# Mutating a minibinder against a bacterial TIGR03067 domain protein

The target is a bacterial protein containing a TIGR03067 domain. Its binding site combines short stretches of strand with neighbouring loops and is largely polar.

Target sequence: MHPSRRGVMHWLTPVLSGCVLAWAQPAEAVQTKLQGTWTATKAERDGKAADDVVGHRLSVTGNRFQIQSQAGKSLYAGALRMHAGAKPTAIDFEHRQGALTGKAWKGIYVLDGDTLTICDNAANLAKTRPAAFAAKTGSGYVLITFKRTKP

Starting binder, 67 residues: QPLAGLTGAAYYIEFIAPYYGFTNEERLAEIEAFLKRYRNDPAKRDDYASLLRLREVVKARIAAERQ

Structures and outcomes alike come from computation, not laboratory measurement.

The binder's first helix initially meets target Asp52, His56 and Leu75. Its second helix runs along target Ser69, Gln70, Ala71 and Lys73 and reaches Val54, while binder Lys44 forms a salt bridge with target Asp51. Each trial mutates the parent, meaning the best binder so far.

## Trial 1: Pro18 to Phe, Ser50 to Ala

Pro18, in the first helix, rests against target Leu75; Ser50, in the third, has no lasting target contact. Introduced together, the mutations are predicted to be neutral for binding, and the parent stays.

Neither new side chain engages the target. Binder Tyr19 loses its hydrogen bonds to target Asp52 and His56 while binder Tyr20 reaches target Ala99, changes that may offset each other.

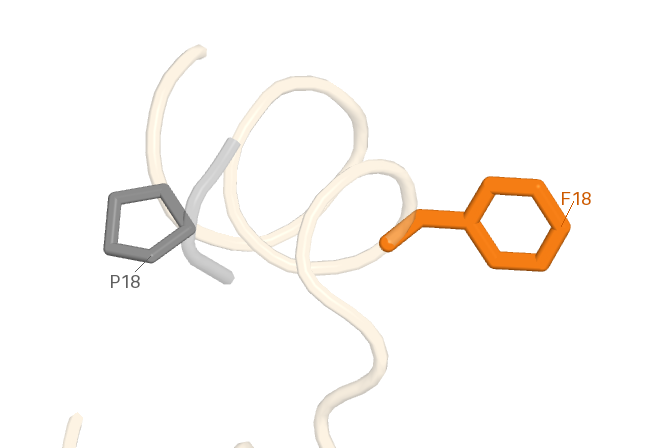
Pro18 to Phe, old side chain in gray and new in orange, with no target residue (blue in other close-ups) near enough to draw. Dashes in these pictures mark polar contacts in a single prediction; the text goes by what most predictions agree on, which may be fewer bonds.

## Trial 2: Glu30 to Gly, Ala33 to Gln, Asp47 to Ser

In the second helix, Glu30 hydrogen-bonds to target Ser69 and the Ala71 backbone, and Ala33 touches target Gln70. Asp47, in the third, sits near the like-charged target Asp51. Applied to the parent, the set strongly disfavors predicted binding.

No reliable bound arrangement emerges. Glycine removes the carboxylate and tends to loosen helices, which could outweigh any relief of repulsion at position 47.

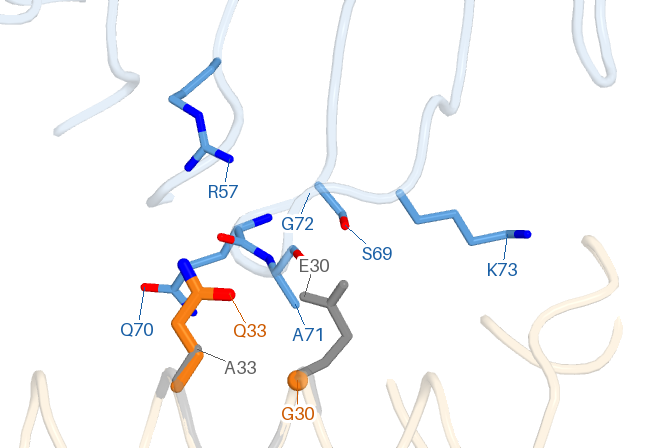
Glu30 to Gly and Ala33 to Gln, overlaid on the parent's pose beside target Ser69, Gln70 and Ala71.

## Trial 3: Ala17 to Tyr, Glu30 to Pro

Ala17, in the first helix, makes no sustained target contact, whereas Glu30 holds target Ser69 and Ala71. Swapped into the parent, the pair severely impairs modelled binding.

The binder's placement becomes uncertain. Proline cannot replace glutamate's hydrogen bonds and may kink the helix, though the tyrosine could also contribute.

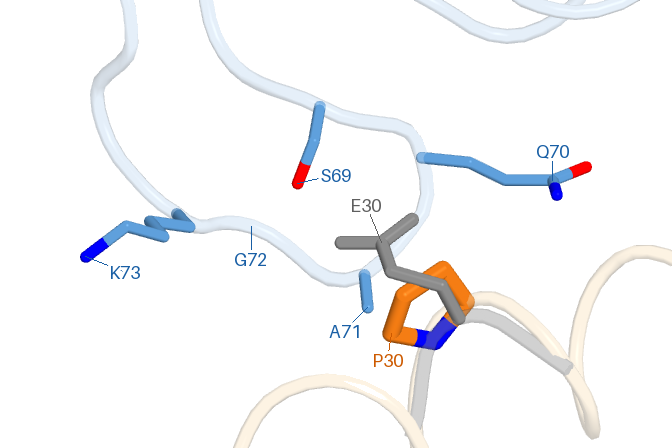
Glu30 to Pro, overlaid on the parent's pose near target Ser69 and Ala71.

## Trial 4: Ala4 to Pro, Ala33 to Val

Ala4 lies in a loop clear of the target, and Ala33 leans on target Gln70. The predicted outcome is a large gain of affinity, and this variant becomes the parent.

Val33 touches both target Gln70 and Ala71. Binder Tyr19 gains a hydrogen bond to Gln70 and binder Glu30 one to its backbone, while binder Arg37 gives up its bond to that residue. Valine's extra bulk plausibly seats the helix more snugly, but Pro4 might help indirectly by stiffening its loop.

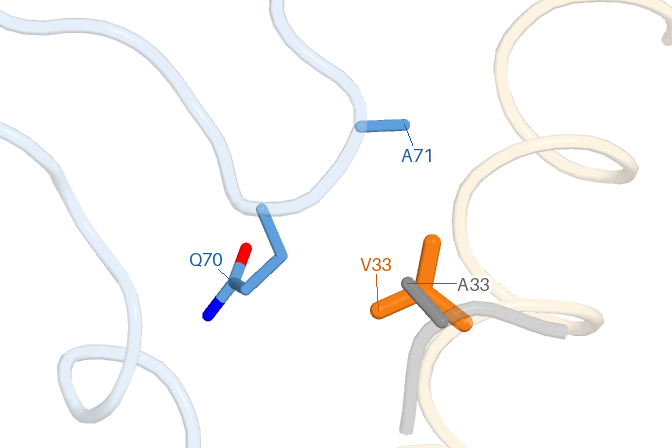
Ala33 to Val beside target Gln70 and Ala71.

## Trial 5: Phe34 to Tyr, Arg37 to Gln, Tyr38 to Phe

Along the second helix, Phe34 lies against target Gln70, Arg37 against target Val54 with a hydrogen bond to its backbone, and Tyr38 grazes target Asp51. Together, the mutations are a major predicted setback.

Tyr34 bonds to the backbone of target Asp52 and Val54, Gln37 bonds to target Gln70, and Phe38 contacts target Asp51. However, binder Tyr19 and Glu30 lose their bonds to Gln70. The new polar contacts apparently fail to repay those displaced.

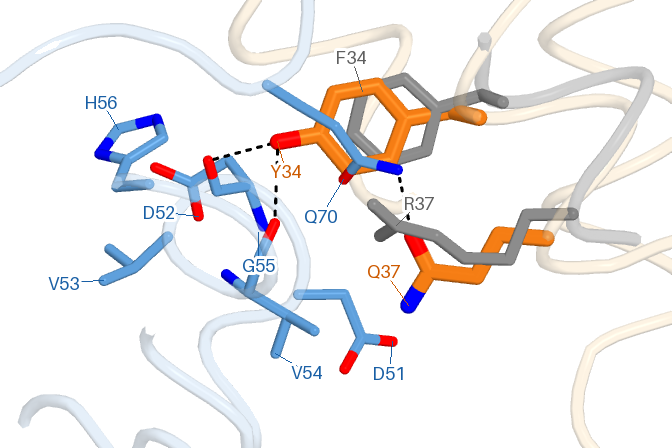
Phe34 to Tyr and Arg37 to Gln among target Asp52, Val54 and Gln70.

## Trial 6: Phe22 to Met, Phe34 to Tyr, Arg37 to Gln

Phe22, in the loop between the first two helices, covers target Lys73 and Leu75. Phe34 and Arg37 meet target Gln70 and Val54, respectively. In the model, this combination disfavors binding.

Met22 keeps only Lys73. Tyr34 bonds to the target Asp52 backbone and Gln37 to Gln70, and binder Tyr19 and Glu30 again release Gln70. That repetition casts suspicion on the mutations shared with trial 5, without separating them.

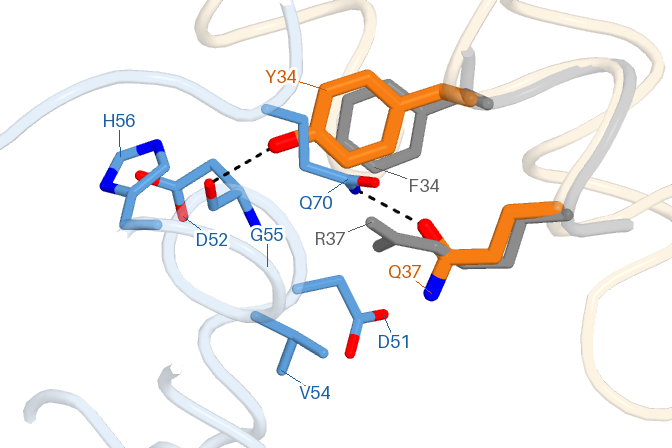
Phe34 to Tyr and Arg37 to Gln near target Asp52, Val54 and Gln70.

## Trial 7: Tyr19 to Asn, Ala29 to Tyr, Phe34 to Asn

Tyr19, in the first helix, hydrogen-bonds to target His56, Gln70 and the Asp52 backbone. In the second, Ala29 brushes target Ala71 and Phe34 contacts target Gln70. These changes are expected to impair binding greatly.

The complex has no dependable geometry. Asparagine probably lacks the reach and surface of either aromatic ring.

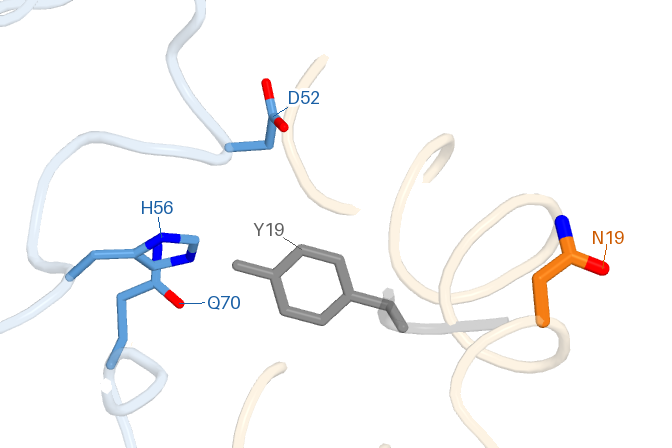
Tyr19 to Asn, overlaid on the parent's pose with target Asp52, His56 and Gln70.

## Trial 8: Phe22 to Leu, Ser50 to Ala

Phe22 spans target Lys73 and Leu75, while Ser50 stays off the interface. The prediction is a large loss of affinity.

Leu22 reaches only Lys73. Binder Arg37 regains target Gln70, but binder Tyr19 loses it, and binder Glu30 loses its bonds to the target backbone at Gln70 and Ala71. In this parent, the smaller side chain may leave the neighbouring helices less well supported.

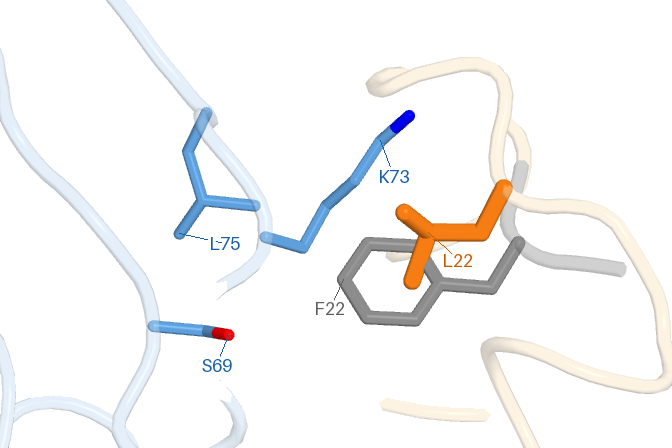
Phe22 to Leu with target Ser69, Lys73 and Leu75.

## Trial 9: Glu30 to Tyr, Val33 to Ala, Arg37 to Glu

Glu30 bonds to target Ser69 and the backbone of Gln70 and Ala71, Val33 touches those last two residues, and Arg37 holds target Val54. Replacing them is a severe setback for computed binding.

No trustworthy docking results. Likely costs include the lost carboxylate at 30, reduced packing at 33, and a negative charge at 37 near target Asp51.

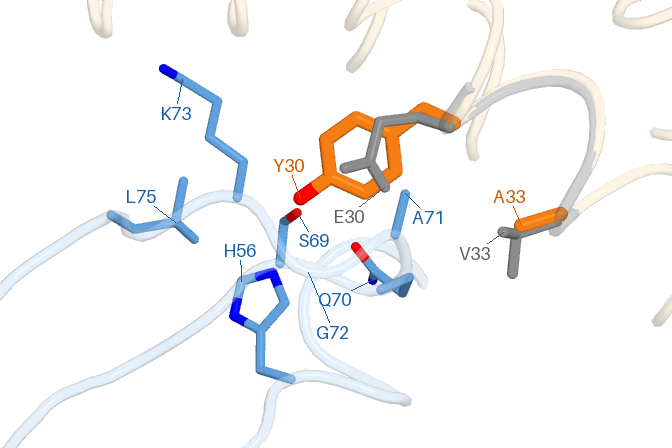
Glu30 to Tyr and Val33 to Ala, overlaid on the parent's pose by target Ser69, Gln70 and Ala71.

## Trial 10: Glu26 to Lys, Glu30 to Met, Val33 to Ile

Glu26, in the second helix, forms a salt bridge with target Lys73; Glu30 and Val33 engage target Gln70 and Ala71, with Glu30 also bonding to Ser69. The combination is predicted to disfavor binding heavily.

The binding mode is left unresolved. Lys26 would face a like charge, and methionine is a poor hydrogen-bond partner. Isoleucine's own effect cannot be separated out.

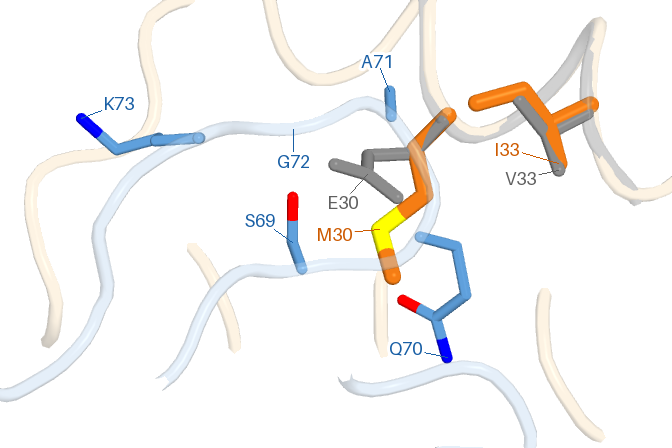
Glu30 to Met and Val33 to Ile, overlaid on the parent's pose along target Ser69, Gln70 and Ala71.

## Trial 11: Arg37 to Ser, Asp47 to Glu

Arg37 grips target Val54, and Asp47 sits near target Asp51. Swapped into the parent, the pair impairs predicted binding.

Ser37 only skims target Gln70, and Glu47 preserves the like-charge pairing. Binder Tyr12 and Phe34 pick up target Arg45 and Asp52, respectively, but binder Tyr19 and Glu30 lose their Gln70 bonds. Serine seems too short to stand in for arginine.

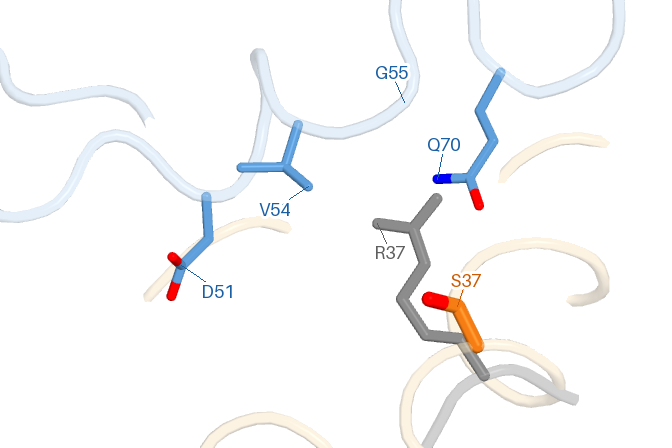
Arg37 to Ser with target Asp51, Val54 and Gln70.

## Trial 12: Pro18 to Phe, Phe22 to Leu, Ser50 to Ala

In this parent, Pro18 touches target Leu75 and Tyr76, Phe22 covers target Lys73 and Leu75, and Ser50 has no regular partner. The predicted outcome is a gain of affinity, making this the new parent.

The binder shifts. Leu22 retains Lys73, while Phe18 and Ala50 make no persistent target contact. Binder Tyr12 takes over hydrogen bonding to target His56 and Gln70 from binder Tyr19, which also leaves target Asp52.

Only Phe18 distinguishes this variant from trial 8, so it makes the difference in this background, although it brought no gain in trial 1. Its contacts do not explain why; replacing proline may let the first helix settle differently.

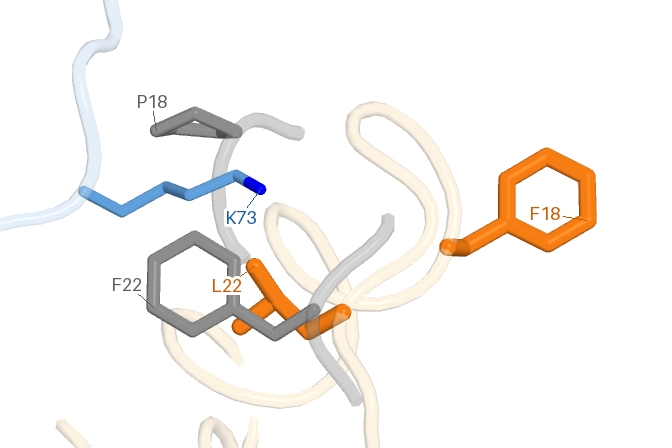
Phe22 to Leu and Pro18 to Phe near target Lys73, with the old binder overlaid on the new pose.

## Trial 13: Tyr12 to His, Phe34 to Tyr

Tyr12, in the first helix, now contacts target Asp52 and bonds to His56 and Gln70; Phe34 also lies against Gln70. The pair is a large setback for expected binding.

The modelled interface is unreliable. Histidine may fall short of the partners that tyrosine's hydroxyl reaches, though Tyr34 also appeared in earlier weakened variants.

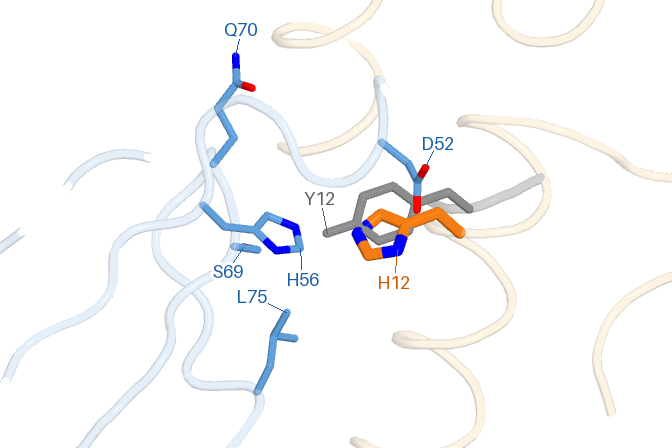
Tyr12 to His with target Asp52, His56 and Gln70.

## Trial 14: Tyr19 to Lys, Glu30 to Ser

Tyr19 now rests on target Ala99, and Glu30 still bonds to target Ser69 and the Ala71 backbone. Applied to the parent, the mutations sharply disfavor modelled binding.

The binder finds no convincing position. Serine can hydrogen-bond but probably cannot span glutamate's distance, and lysine replaces a flat packing surface with a flexible, charged chain.

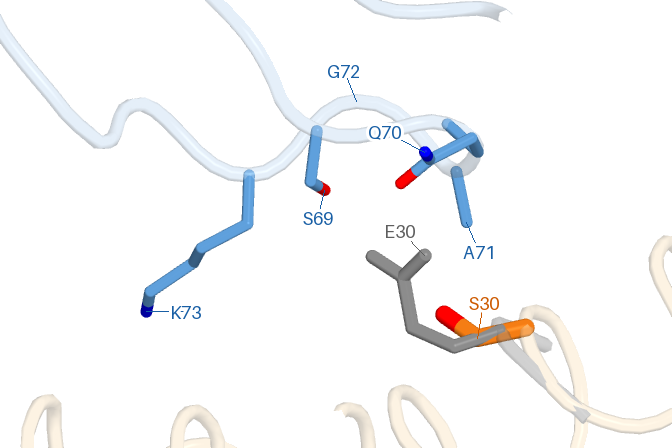
Glu30 to Ser, overlaid on the parent's pose near target Ser69 and Ala71.

## Trial 15: Glu30 to Asn, Arg37 to Gln, Lys44 to Asp

Glu30 holds target Ser69 and Ala71, Arg37 bonds to the backbone of target Asp51 and Val54, and Lys44, in a loop, pairs with Asp51. The changes badly impair predicted binding.

The binder moves to another surface, where Asn30 meets target Ala132 and Phe133, Gln37 bonds to target Thr89, and Asp44 pairs with target Lys87. These contacts more likely reflect loss of the original anchors than a useful second site.

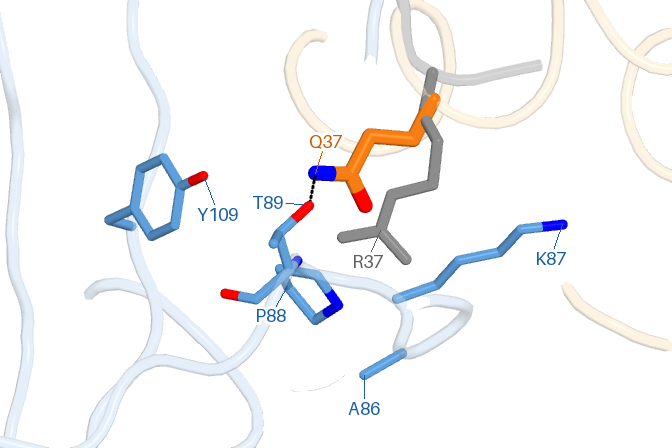
Arg37 to Gln near target Lys87, Pro88 and Thr89, with the old binder overlaid on the new pose.

## Trial 16: Tyr19 to Leu, Arg37 to Thr, Tyr38 to Asn

Tyr19 contacts target Ala99, Arg37 holds the backbone of target Asp51 and Val54, and Tyr38 hydrogen-bonds to Asp51. The computed outcome is a large loss of affinity.

No credible complex is obtained. All three replacements are shorter, and those at 37 and 38 probably cannot reach the acidic loop.

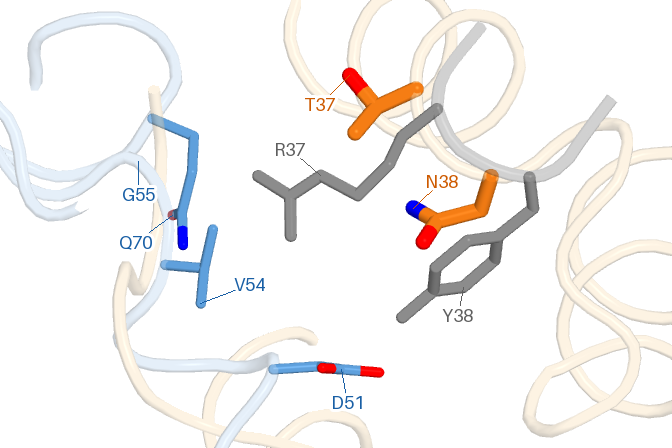
Arg37 to Thr and Tyr38 to Asn, overlaid on the parent's pose by target Asp51 and Val54.

## The final design and what the target wants

The best design comes from trial 12 and carries Pro4, Phe18, Leu22, Val33 and Ala50. It is predicted to bind far better than the start, with a confidently modelled interface.

Final sequence: QPLPGLTGAAYYIEFIAFYYGLTNEERLAEIEVFLKRYRNDPAKRDDYAALLRLREVVKARIAAERQ

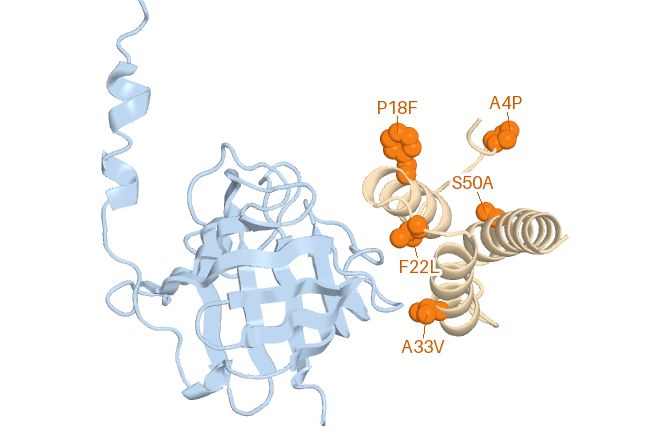
The final complex, with the target pale blue, the binder pale orange and side chains changed from the start as orange spheres.

The predictions favor a second helix that presents glutamate at 30 to target Ser69 and the Ala71 backbone, with nonpolar Val33 and Phe34 against target Gln70. They favor a long, positive side chain at 37 for the backbone of target Asp51 and Val54. Every variant replacing Glu30 or Arg37 fares worse, although each carries other mutations too. Complementary groups flank this core: binder Glu26 meets target Lys73, and binder Tyr38 and Lys44 meet target Asp51.

On the first helix, the favored pose uses Tyr12 to bond to target His56 and Gln70, Ile16 to cover target Leu75, and Tyr19 to contact target Ala99. Binder Tyr20 bonds to the backbone of both Leu75 and Ala99. Leucine at 22 is favored only in company with Phe18, so those positions are best judged together.

The predictions argue against shortening the polar anchors or interface tyrosines, reversing the charges at 26, 37 or 44, and adding a hydroxyl at 34, where new hydrogen bonds never come with better modelled binding.